# Designing a nanobody against an HPt domain

The target is an HPt (histidine phosphotransfer) domain-containing protein from Anaerolineae. The site is a largely helical surface where hydrophobic side chains lie among polar and charged ones.

Target sequence: MIIDPSALESYREIMGDEADEFIADILETYLSDSINLLATLDEALSSGSVDKFVRAAHTLKSTSATVGAQQVSSLAANLEKRGQSENLSDLASDTVQIRKEYEQAAAQLKELFL

Starting nanobody: QVQLVESGGGLVQAGDSLRLACAASGITSDLEIMGWFRQAPGKEREYIARIFIDFGLTYYADSVKGRYTISRDNAKNTAYLQMNSLKPEDTANYYCAAKRLPRDNTTPEEYDYWGQGTQVTVSS

The predicted pose of the binder on its target:
Amino acid sequence: MIIDPSALESYREIMGDEADEFIADILETYLSDSINLLATLDEALSSGSVDKFVRAAHTLKSTSATVGAQQVSSLAANLEKRGQSENLSDLASDTVQIRKEYEQAAAQLKELFL
Amino acid sequence: QVQLVESGGGLVQAGDSLRLACAASGITSDLEIMGWFRQAPGKEREYIARIFIDFGLTYYADSVKGRYTISRDNAKNTAYLQMNSLKPEDTANYYCAAKRLPRDNTTPEEYDYWGQGTQVTVSS
Repeated sequence: MIIDPSALESYREIMGDEADEFIADILETYLSDSINLLATLDEALSSGSVDKFVRAAHTLKSTSATVGAQQVSSLAANLEKRGQSENLSDLASDTVQIRKEYEQAAAQLKELFL
Repeated sequence: QVQLVESGGGLVQAGDSLRLACAASGITSDLEIMGWFRQAPGKEREYIARIFIDFGLTYYADSVKGRYTISRDNAKNTAYLQMNSLKPEDTANYYCAAKRLPRDNTTPEEYDYWGQGTQVTVSS
């Protein structure tokens, strides 16, 4: 399963009547921001910007976990950790892989919740 | 392992504005929510506002909606609470809080880290 649906569904217990709006806010933000974050990863590799790379990977890790995109989150966590070593060589293929995983996750999120 | 320090409190007149800051230090990379609560004398701690750090989404209690704005400077690990059109009933000790897991995010008991508070007094 590409998306763990219980991640977002757990907010229905917490948020009650506001849950539908909150889940929609989270999903809209995730789908929009992730495109920009993936582009930032590629840009940071080209420019050698460790700081931009690590920040984008961290945000993608956290937001992917929230929406239940566990494979994307795991790949982003790995990129964050390796970026913190301040050596961005050898990461280009990993950014291709995480983009592929994101595209699958985004498609399933839209099917399940939109 | 996370320390939160509030600043910016003080004595102001009704109708004035104040900006509170909450600086986070320590192992902050896994924080997911920062929030503000307040406690007036003889009352329980009241949720005011929160920000989902990585999503940038902000939410407010009805009592402050339209008057308060929460924001965050990610580079400084600092959350801010801009308080406008202050009223005497806003007088309270204001607490910054933070949590790592996105569960119930308006209940004080669910927050992992707390500051010591900063007093805001609004005179009529």

Structures and outcomes alike are computed, so every verdict on binding is a prediction rather than a measurement. Numbering runs sequentially along each chain, without an antibody scheme. Edited residues belong to the binder, and the partners they touch to the target. Each trial modifies the incumbent, the best design so far, which stays unless beaten.

## Trial 1

In CDR1, S29 makes a backbone hydrogen bond to target H58, and E32 grazes S62 and T66. In CDR2, L57 packs against target D25 and I26. Would S29Q/E32H/L57Y bind better or worse?

Result: Worse; predicted binding drops. No reliable pose emerges. Tyrosine may be too bulky at 57, but any of the edits could be responsible.

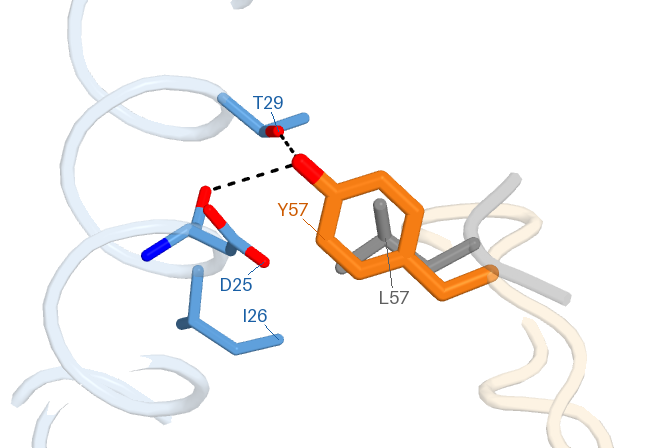
L57Y beside target D25, I26 and T29, with the old side chain gray, the new one orange and target residues blue. Here and below, any dashes link polar atoms that lie close in one sampled model; some don't hold up in repeat predictions, and the text doesn't count them.

## Trial 2

F52 in CDR2 rests on target F22, while D54 packs against T59 and hydrogen-bonds to S62. D104 in CDR3 contacts target I14. Is F52L/D54G/D104Y an improvement or a liability?

Result: It is a predicted liability, and the binder's placement becomes uncertain. Giving up both an aromatic ring and a hydrogen-bonding side chain plausibly undermines CDR2.

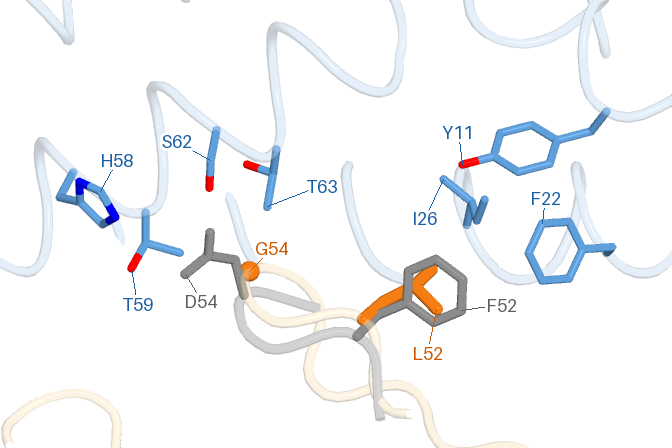
D54G and F52L near target F22, T59 and S62.

## Trial 3

S29 bonds to target H58 through the backbone; T106 in CDR3 has no lasting partner. Does S29D/T106R improve complementarity?

Result: Yes, predicted binding improves greatly, making this the incumbent. The pose shifts: binder E32 hydrogen-bonds to target Y11 and T66, binder F52 reaches Y11, and P102 loses its backbone bond to Y11. D29 only brushes target H58 and K61, and R106 has no steady partner, so their own contacts do not explain the gain.

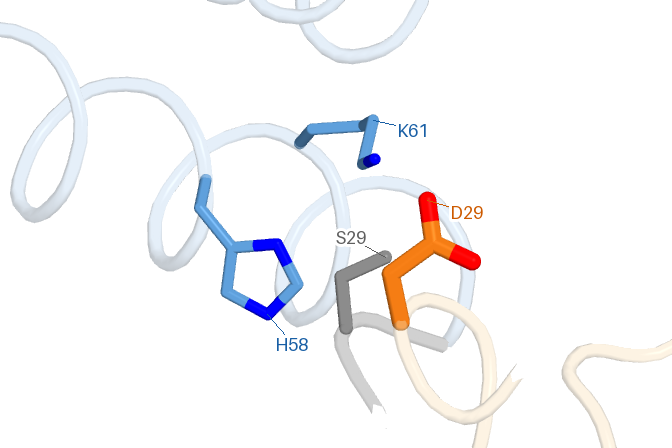
S29D beside target H58 and K61.

## Trial 4

CDR3 residues D104, R106 and T107 have no stable target contacts in this pose. What does D104K/R106N/T107G do to the interaction?

Result: Nothing notable; the modelled interaction holds, and the incumbent stays. The replacements find no steady partners either, which probably explains why their charges matter little here.

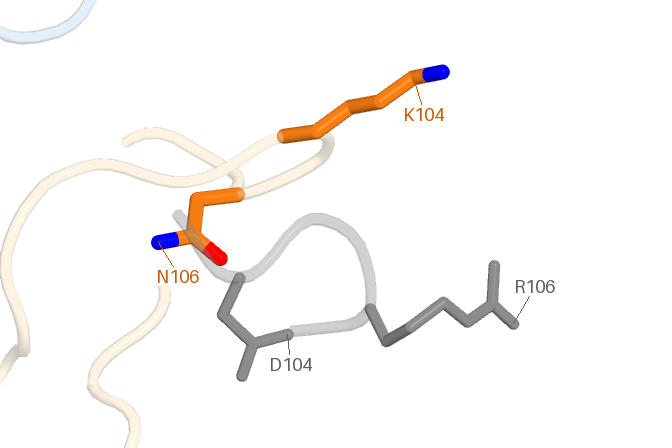
D104K and R106N, with the old binder laid onto the new pose and no target residue close enough to draw.

## Trial 5

In CDR3, K99 skims target Y11, P102 skims A65, and D104 remains unengaged. Does K99A/P102I/D104S strengthen or weaken the complex?

Result: It strengthens the predicted complex and becomes the incumbent. In a shifted pose, I102 packs against target Y11 and F22, S104 brushes I14 and M15, and A99 has no partner. Binder R106 gains a salt bridge to target E18, while the contacts E32 and F52 gained in trial 3 disappear. A branched hydrocarbon against aromatic rings, plus the new charge pair, likely outweighs those losses.

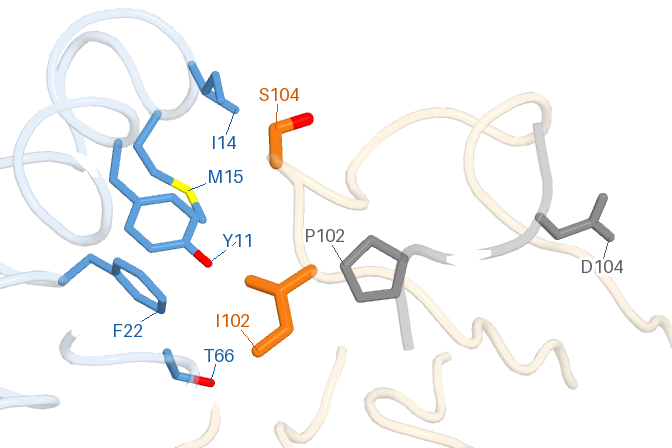
P102I and D104S near target Y11, I14, M15 and F22, with the old binder laid onto the new pose.

## Trial 6

R50 in CDR2 forms a salt bridge with target E18, and F55 lies against I26, T29, T63 and T66. Would R50F/F55Q be a better or worse binder to order?

Result: Much worse by prediction, with no dependable pose. Phenylalanine cannot pair charges with target E18, and polar glutamine probably substitutes poorly for a ring among isoleucine and threonine methyl groups.

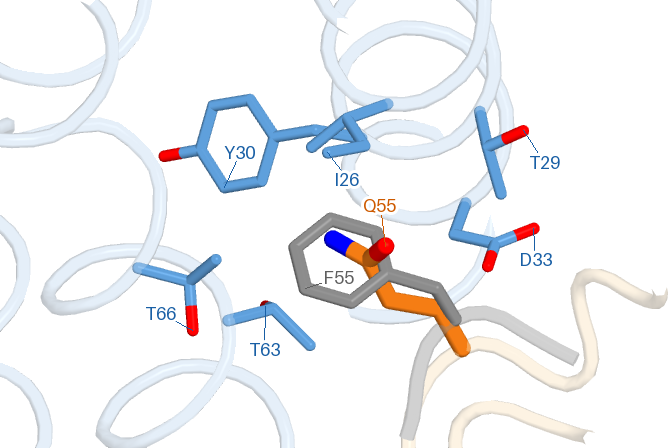
F55Q among target I26, T29, T63 and T66.

## Trial 7

D29 now makes a backbone hydrogen bond to target H58, and I102 contacts Y11 and F22. Does restoring the starting residues with D29S/I102P help or hurt?

Result: It hurts predicted binding. S29 keeps the backbone bond, and binder D54 adds packing on target T59, but P102 packs only against Y11. Losing target F22 suggests that proline's compact ring reaches less far than isoleucine.

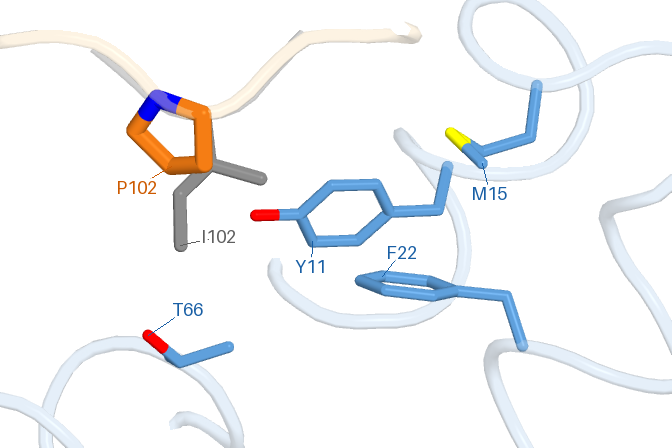
I102P near target Y11, M15, F22 and T66.

## Trial 8

L57 lies on target D25 and I26. Y59 in CDR2 packs against F22 and hydrogen-bonds to D25. R106 bonds to the target's M15 backbone and packs and pairs charges with E18. Does L57P/Y59M/R106S improve the fit?

Result: No, predicted binding worsens sharply, and no convincing pose is found. Proline may distort CDR2, while methionine lacks tyrosine's hydroxyl and serine lacks arginine's charge.

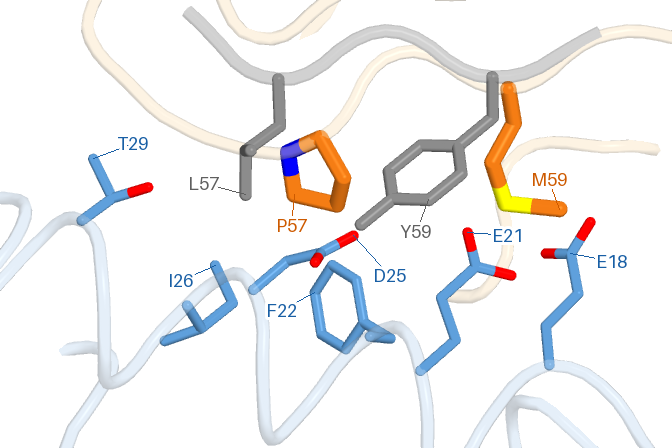
L57P and Y59M near target F22, D25 and I26, with the variant laid onto the earlier design's pose.

## Trial 9

E32 hydrogen-bonds to target S62, Y59 engages F22 and D25, and R106 holds M15 and E18. How does E32D/Y59A/R106F affect the interaction?

Result: It loosens the predicted interaction greatly, leaving the pose unresolved. Shortening one acid, removing a phenol and neutralizing arginine could each break a polar link.

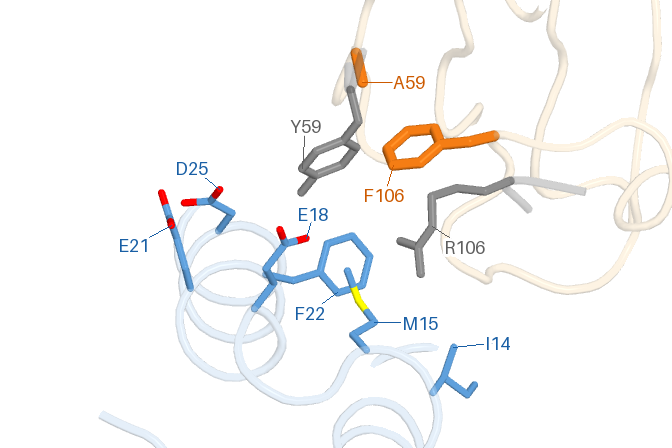
R106F and Y59A near target M15, E18, F22 and D25.

## Trial 10

F52 contacts target F22, D54 packs against and hydrogen-bonds to S62, and L57 covers D25 and I26. Is the complex stronger or weaker with F52S/D54H/L57N?

Result: Far weaker, as modelled. S52 loses its partner, and H54 touches target S62 without the bond. N57 hydrogen-bonds to target D25 and T29, and binder F55 reaches V67, but these gains apparently cannot repay the lost hydrophobic packing and S62 bond.

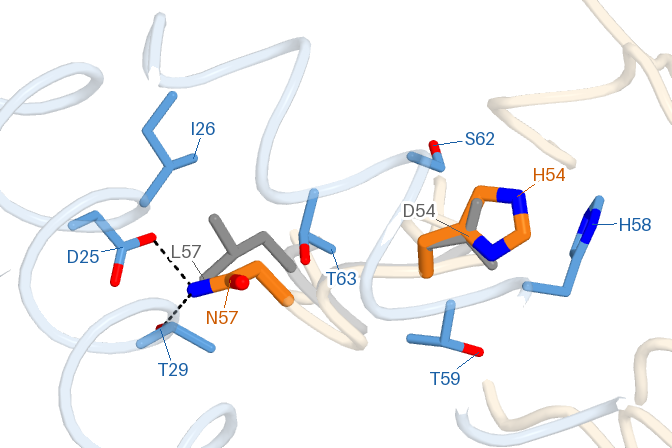
D54H and L57N near target D25, I26, T29 and S62.

## Trial 11

L57 sits against target D25 and I26, and I102 against Y11 and F22. Would L57K/I102L bind better or worse?

Result: Worse; predicted binding falls steeply. L102 keeps both partners, but K57 trades target I26 for T29 and packs against D25 without a salt bridge. Binder Y59 loses target F22, though S104 gains a hydrogen bond to E18. Poorer hydrophobic coverage is a likely cause.

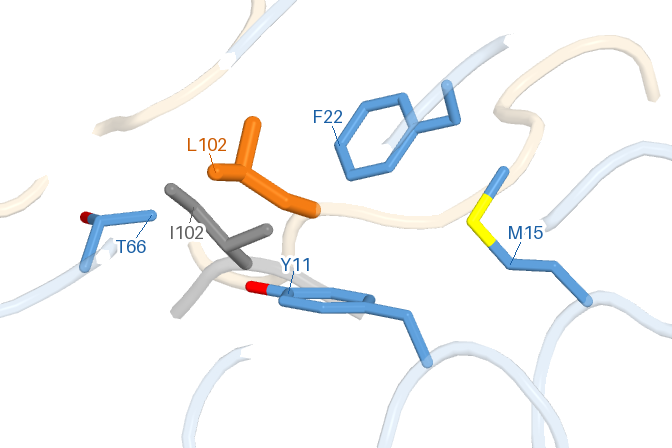
I102L near target Y11, M15, F22 and T66.

## Trial 12

R50 pairs with target E18, Y59 engages F22 and D25, and S104 lightly touches I14 and M15. Is R50E/Y59R/S104Y an asset or a liability?

Result: A liability for predicted binding. E50 has no steady partner, possibly repelled by target E18, and R59 merely grazes F22. Y104 packs against target M15 and binder D54 against T59, seemingly too little compensation.

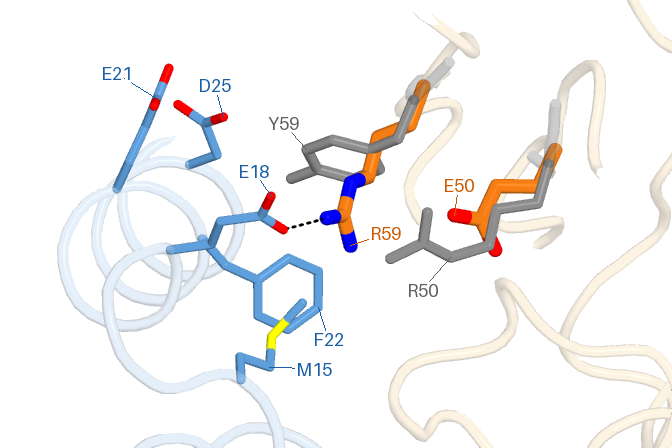
Y59R and R50E near target E18, E21, F22 and D25.

## Trial 13

F55 spans target I26, T29, T63 and T66, while S104 brushes I14 and M15. Does F55I/S104G improve complementarity?

Result: No, modelled binding is much worse. I55 exchanges target T66 for Y30, and G104 has no steady contact. Binder L57 gains target F22, but D29 loses its H58 bond and D54 its S62 packing. The broad ring may help seat neighboring residues in a way isoleucine cannot.

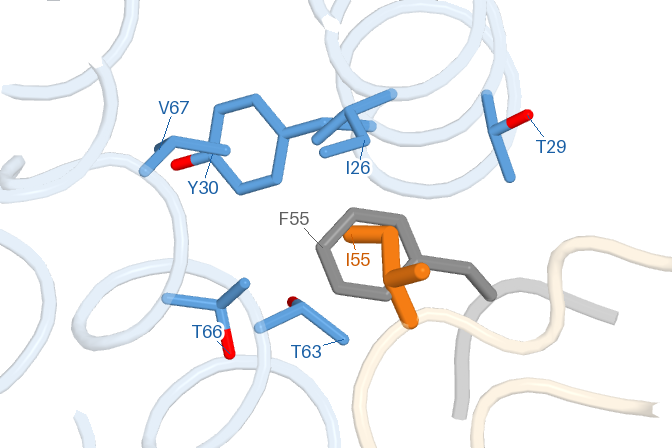
F55I among target I26, T29, Y30, T63 and T66.

## Trial 14

L57 packs against target D25 and I26; L101 and N105 in CDR3 have no regular partners. What does L57I/L101E/N105G do to the interaction?

Result: It tightens the predicted interaction, and the variant becomes the incumbent. I57 keeps leucine's partners, E101 and G105 remain unengaged, and binder I102 additionally reaches target T66. Subtle changes in loop shape may improve packing, though no edit can be credited alone.

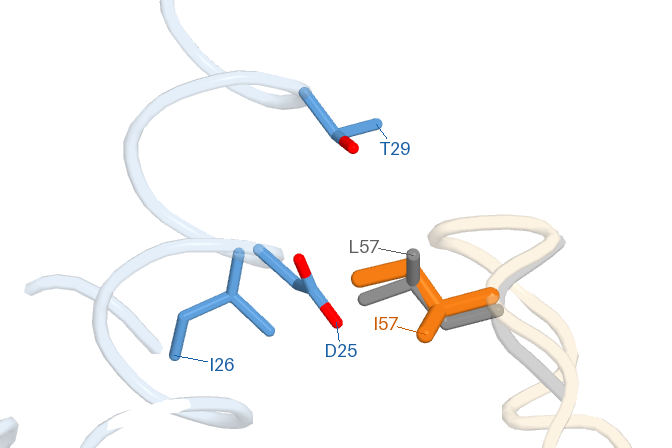
L57I beside target D25, I26 and T29.

## Trial 15

F52 rests on target F22, and D54 bonds to S62. Y59 now packs against target E21 and F22 and bonds to D25. Does F52Y/D54G/Y59M strengthen or weaken the complex?

Result: It weakens the predicted complex. Y52 adds target M15 and M59 adds E18, while binder F55 and I57 also gain packing. However, the hydrogen bonds to target S62, D25 and H58 vanish, and binder I102 leaves F22 and T66. The extra packing apparently cannot replace these contacts.

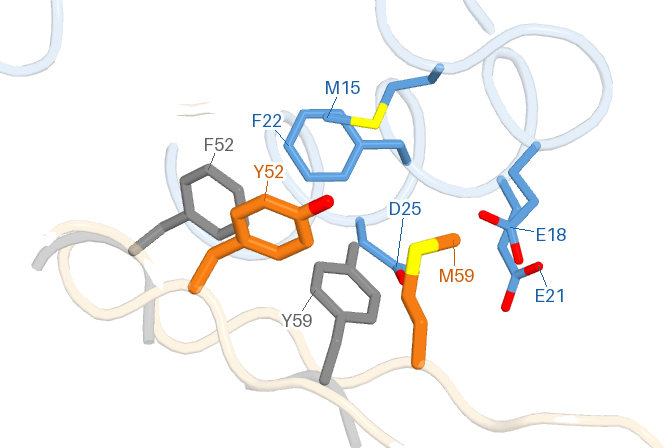
Y59M and F52Y near target M15, E18, E21, F22 and D25.

## Trial 16

D54 bonds to target S62, Y59 engages E21, F22 and D25, and I102 contacts Y11, F22 and T66. Would D54Y/Y59G/I102Y be a better or worse choice?

Result: Far worse in predicted binding, with no trustworthy pose. The new tyrosines may crowd sites suited to smaller residues, while glycine removes the side chain at 59 entirely.

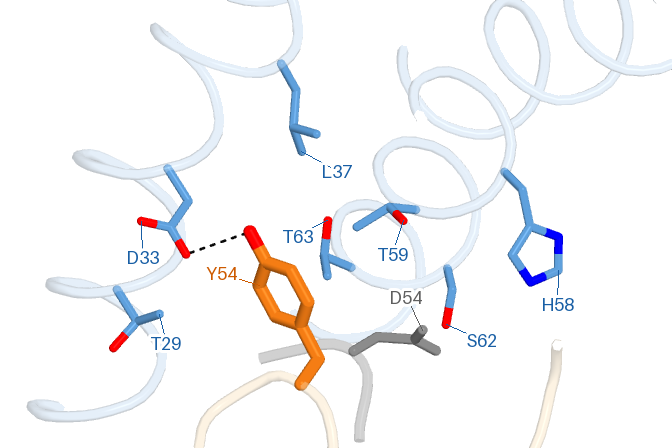
D54Y near target H58, T59, S62 and T63.

## Trial 17

F55 now covers target I26, T29, T63, T66 and V67; Y59 contacts E21, F22 and D25. Does F55I/Y59K help or hurt?

Result: It hurts predicted binding badly. K59 forms salt bridges with target E21 and D25, and binder I57 gains F22, but I55 packs only against F22 and I26. Binder D29 and D54 lose their hold on target H58 and S62. Charge pairing seems a poor exchange for the aromatic rings.

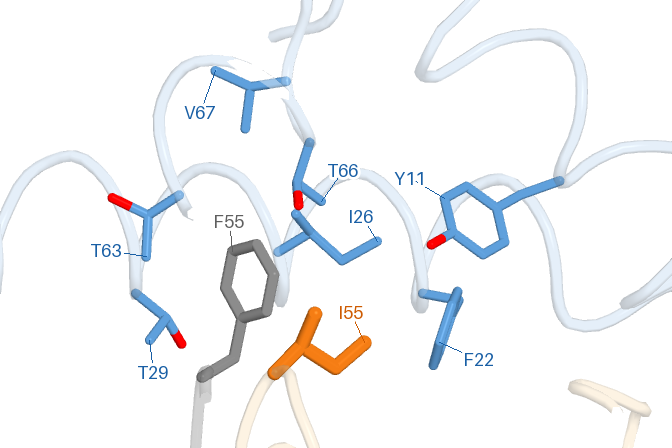
F55I near target F22, I26, T63, T66 and V67.

## Trial 18

F52 touches target F22, D54 bonds to S62, and Y59 contacts E21, F22 and D25. Does F52I/D54G/Y59D improve the fit?

Result: No, predicted binding worsens. I52 keeps target F22, G54 skims T59 and T63, and D59 is unengaged. Binder E32 bonds to target S62 and F55 gains Y30, but R50 loses its E18 bridge and R106 its links to M15 and D17. Another acid probably suits this acidic stretch poorly.

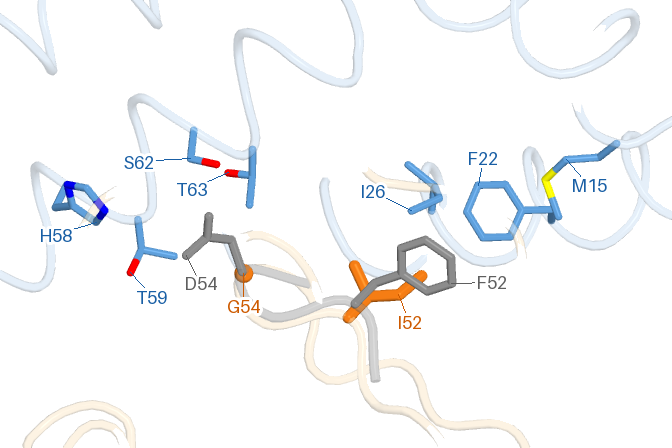
D54G and F52I near target F22, T59, S62 and T63.

## Trial 19

D54 bonds to target S62, and Y59 engages E21, F22 and D25. R106 bonds to the target's M15 backbone and bridges to D17 and E18. How does D54N/Y59K/R106F affect the interaction?

Result: It loosens the predicted interaction greatly. N54 preserves the S62 contacts, but K59 only bridges to target E21 and F106 only packs against E18. Binder R50 loses its E18 bridge, and I102 loses T66. The changes at 59 and 106 are the likelier causes.

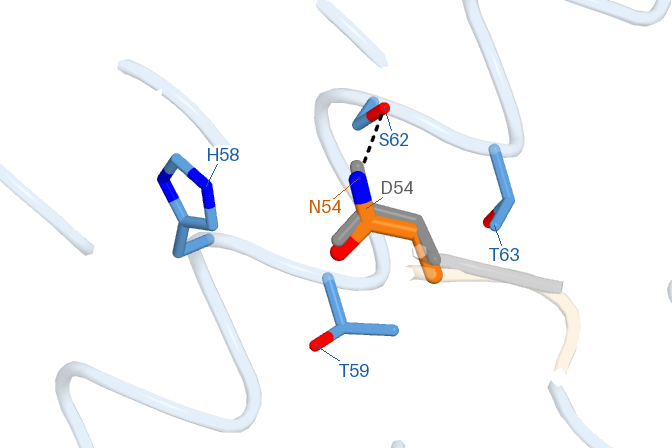
D54N near target H58, T59, S62 and T63.

## What this target wants

The best design comes from trial 14 and carries S29D/K99A/L57I/L101E/P102I/D104S/N105G/T106R. Its modelled interface is confident, and it is predicted to bind far better than the start.

Final nanobody: QVQLVESGGGLVQAGDSLRLACAASGITDDLEIMGWFRQAPGKEREYIARIFIDFGITYYADSVKGRYTISRDNAKNTAYLQMNSLKPEDTANYYCAAAREIRSGRTPEEYDYWGQGTQVTVSS

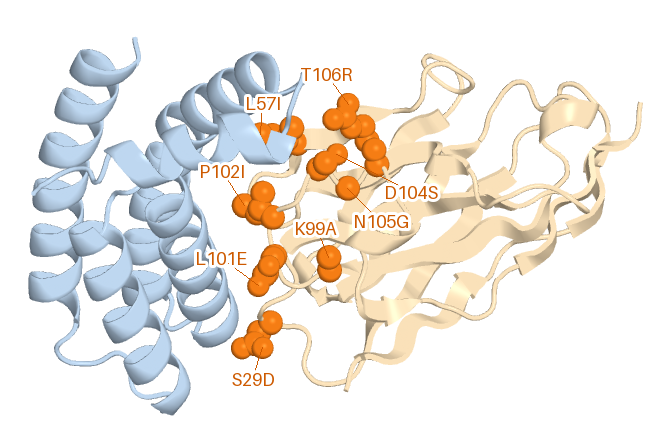
The whole final complex, with the target pale blue, the binder pale orange and side chains that differ from the start as orange spheres.

Because edits came in groups, preferences at single positions are inferences. The predictions favor a hydrophobic center: binder F55 across target I26, T29, T63, T66 and V67; F52 against F22; a branched aliphatic residue at 57 against D25 and I26; and I102 against Y11, F22 and T66. Binder Y59 combines a ring for target F22 with a hydroxyl for D25, and every variant replacing it fares worse.

Around that center, they favor binder arginines at 50 and 106 facing target E18, with R106 also reaching D17 and the M15 backbone. They also favor a small hydrogen-bonding side chain at binder 54 for target S62, and keeping the backbone bond between binder D29 and target H58.

They argue against shrinking the CDR2 aromatics, placing polar, bulky or proline residues at 57, introducing acids at 50 or 59, and trading established packing for new hydrogen bonds or salt bridges.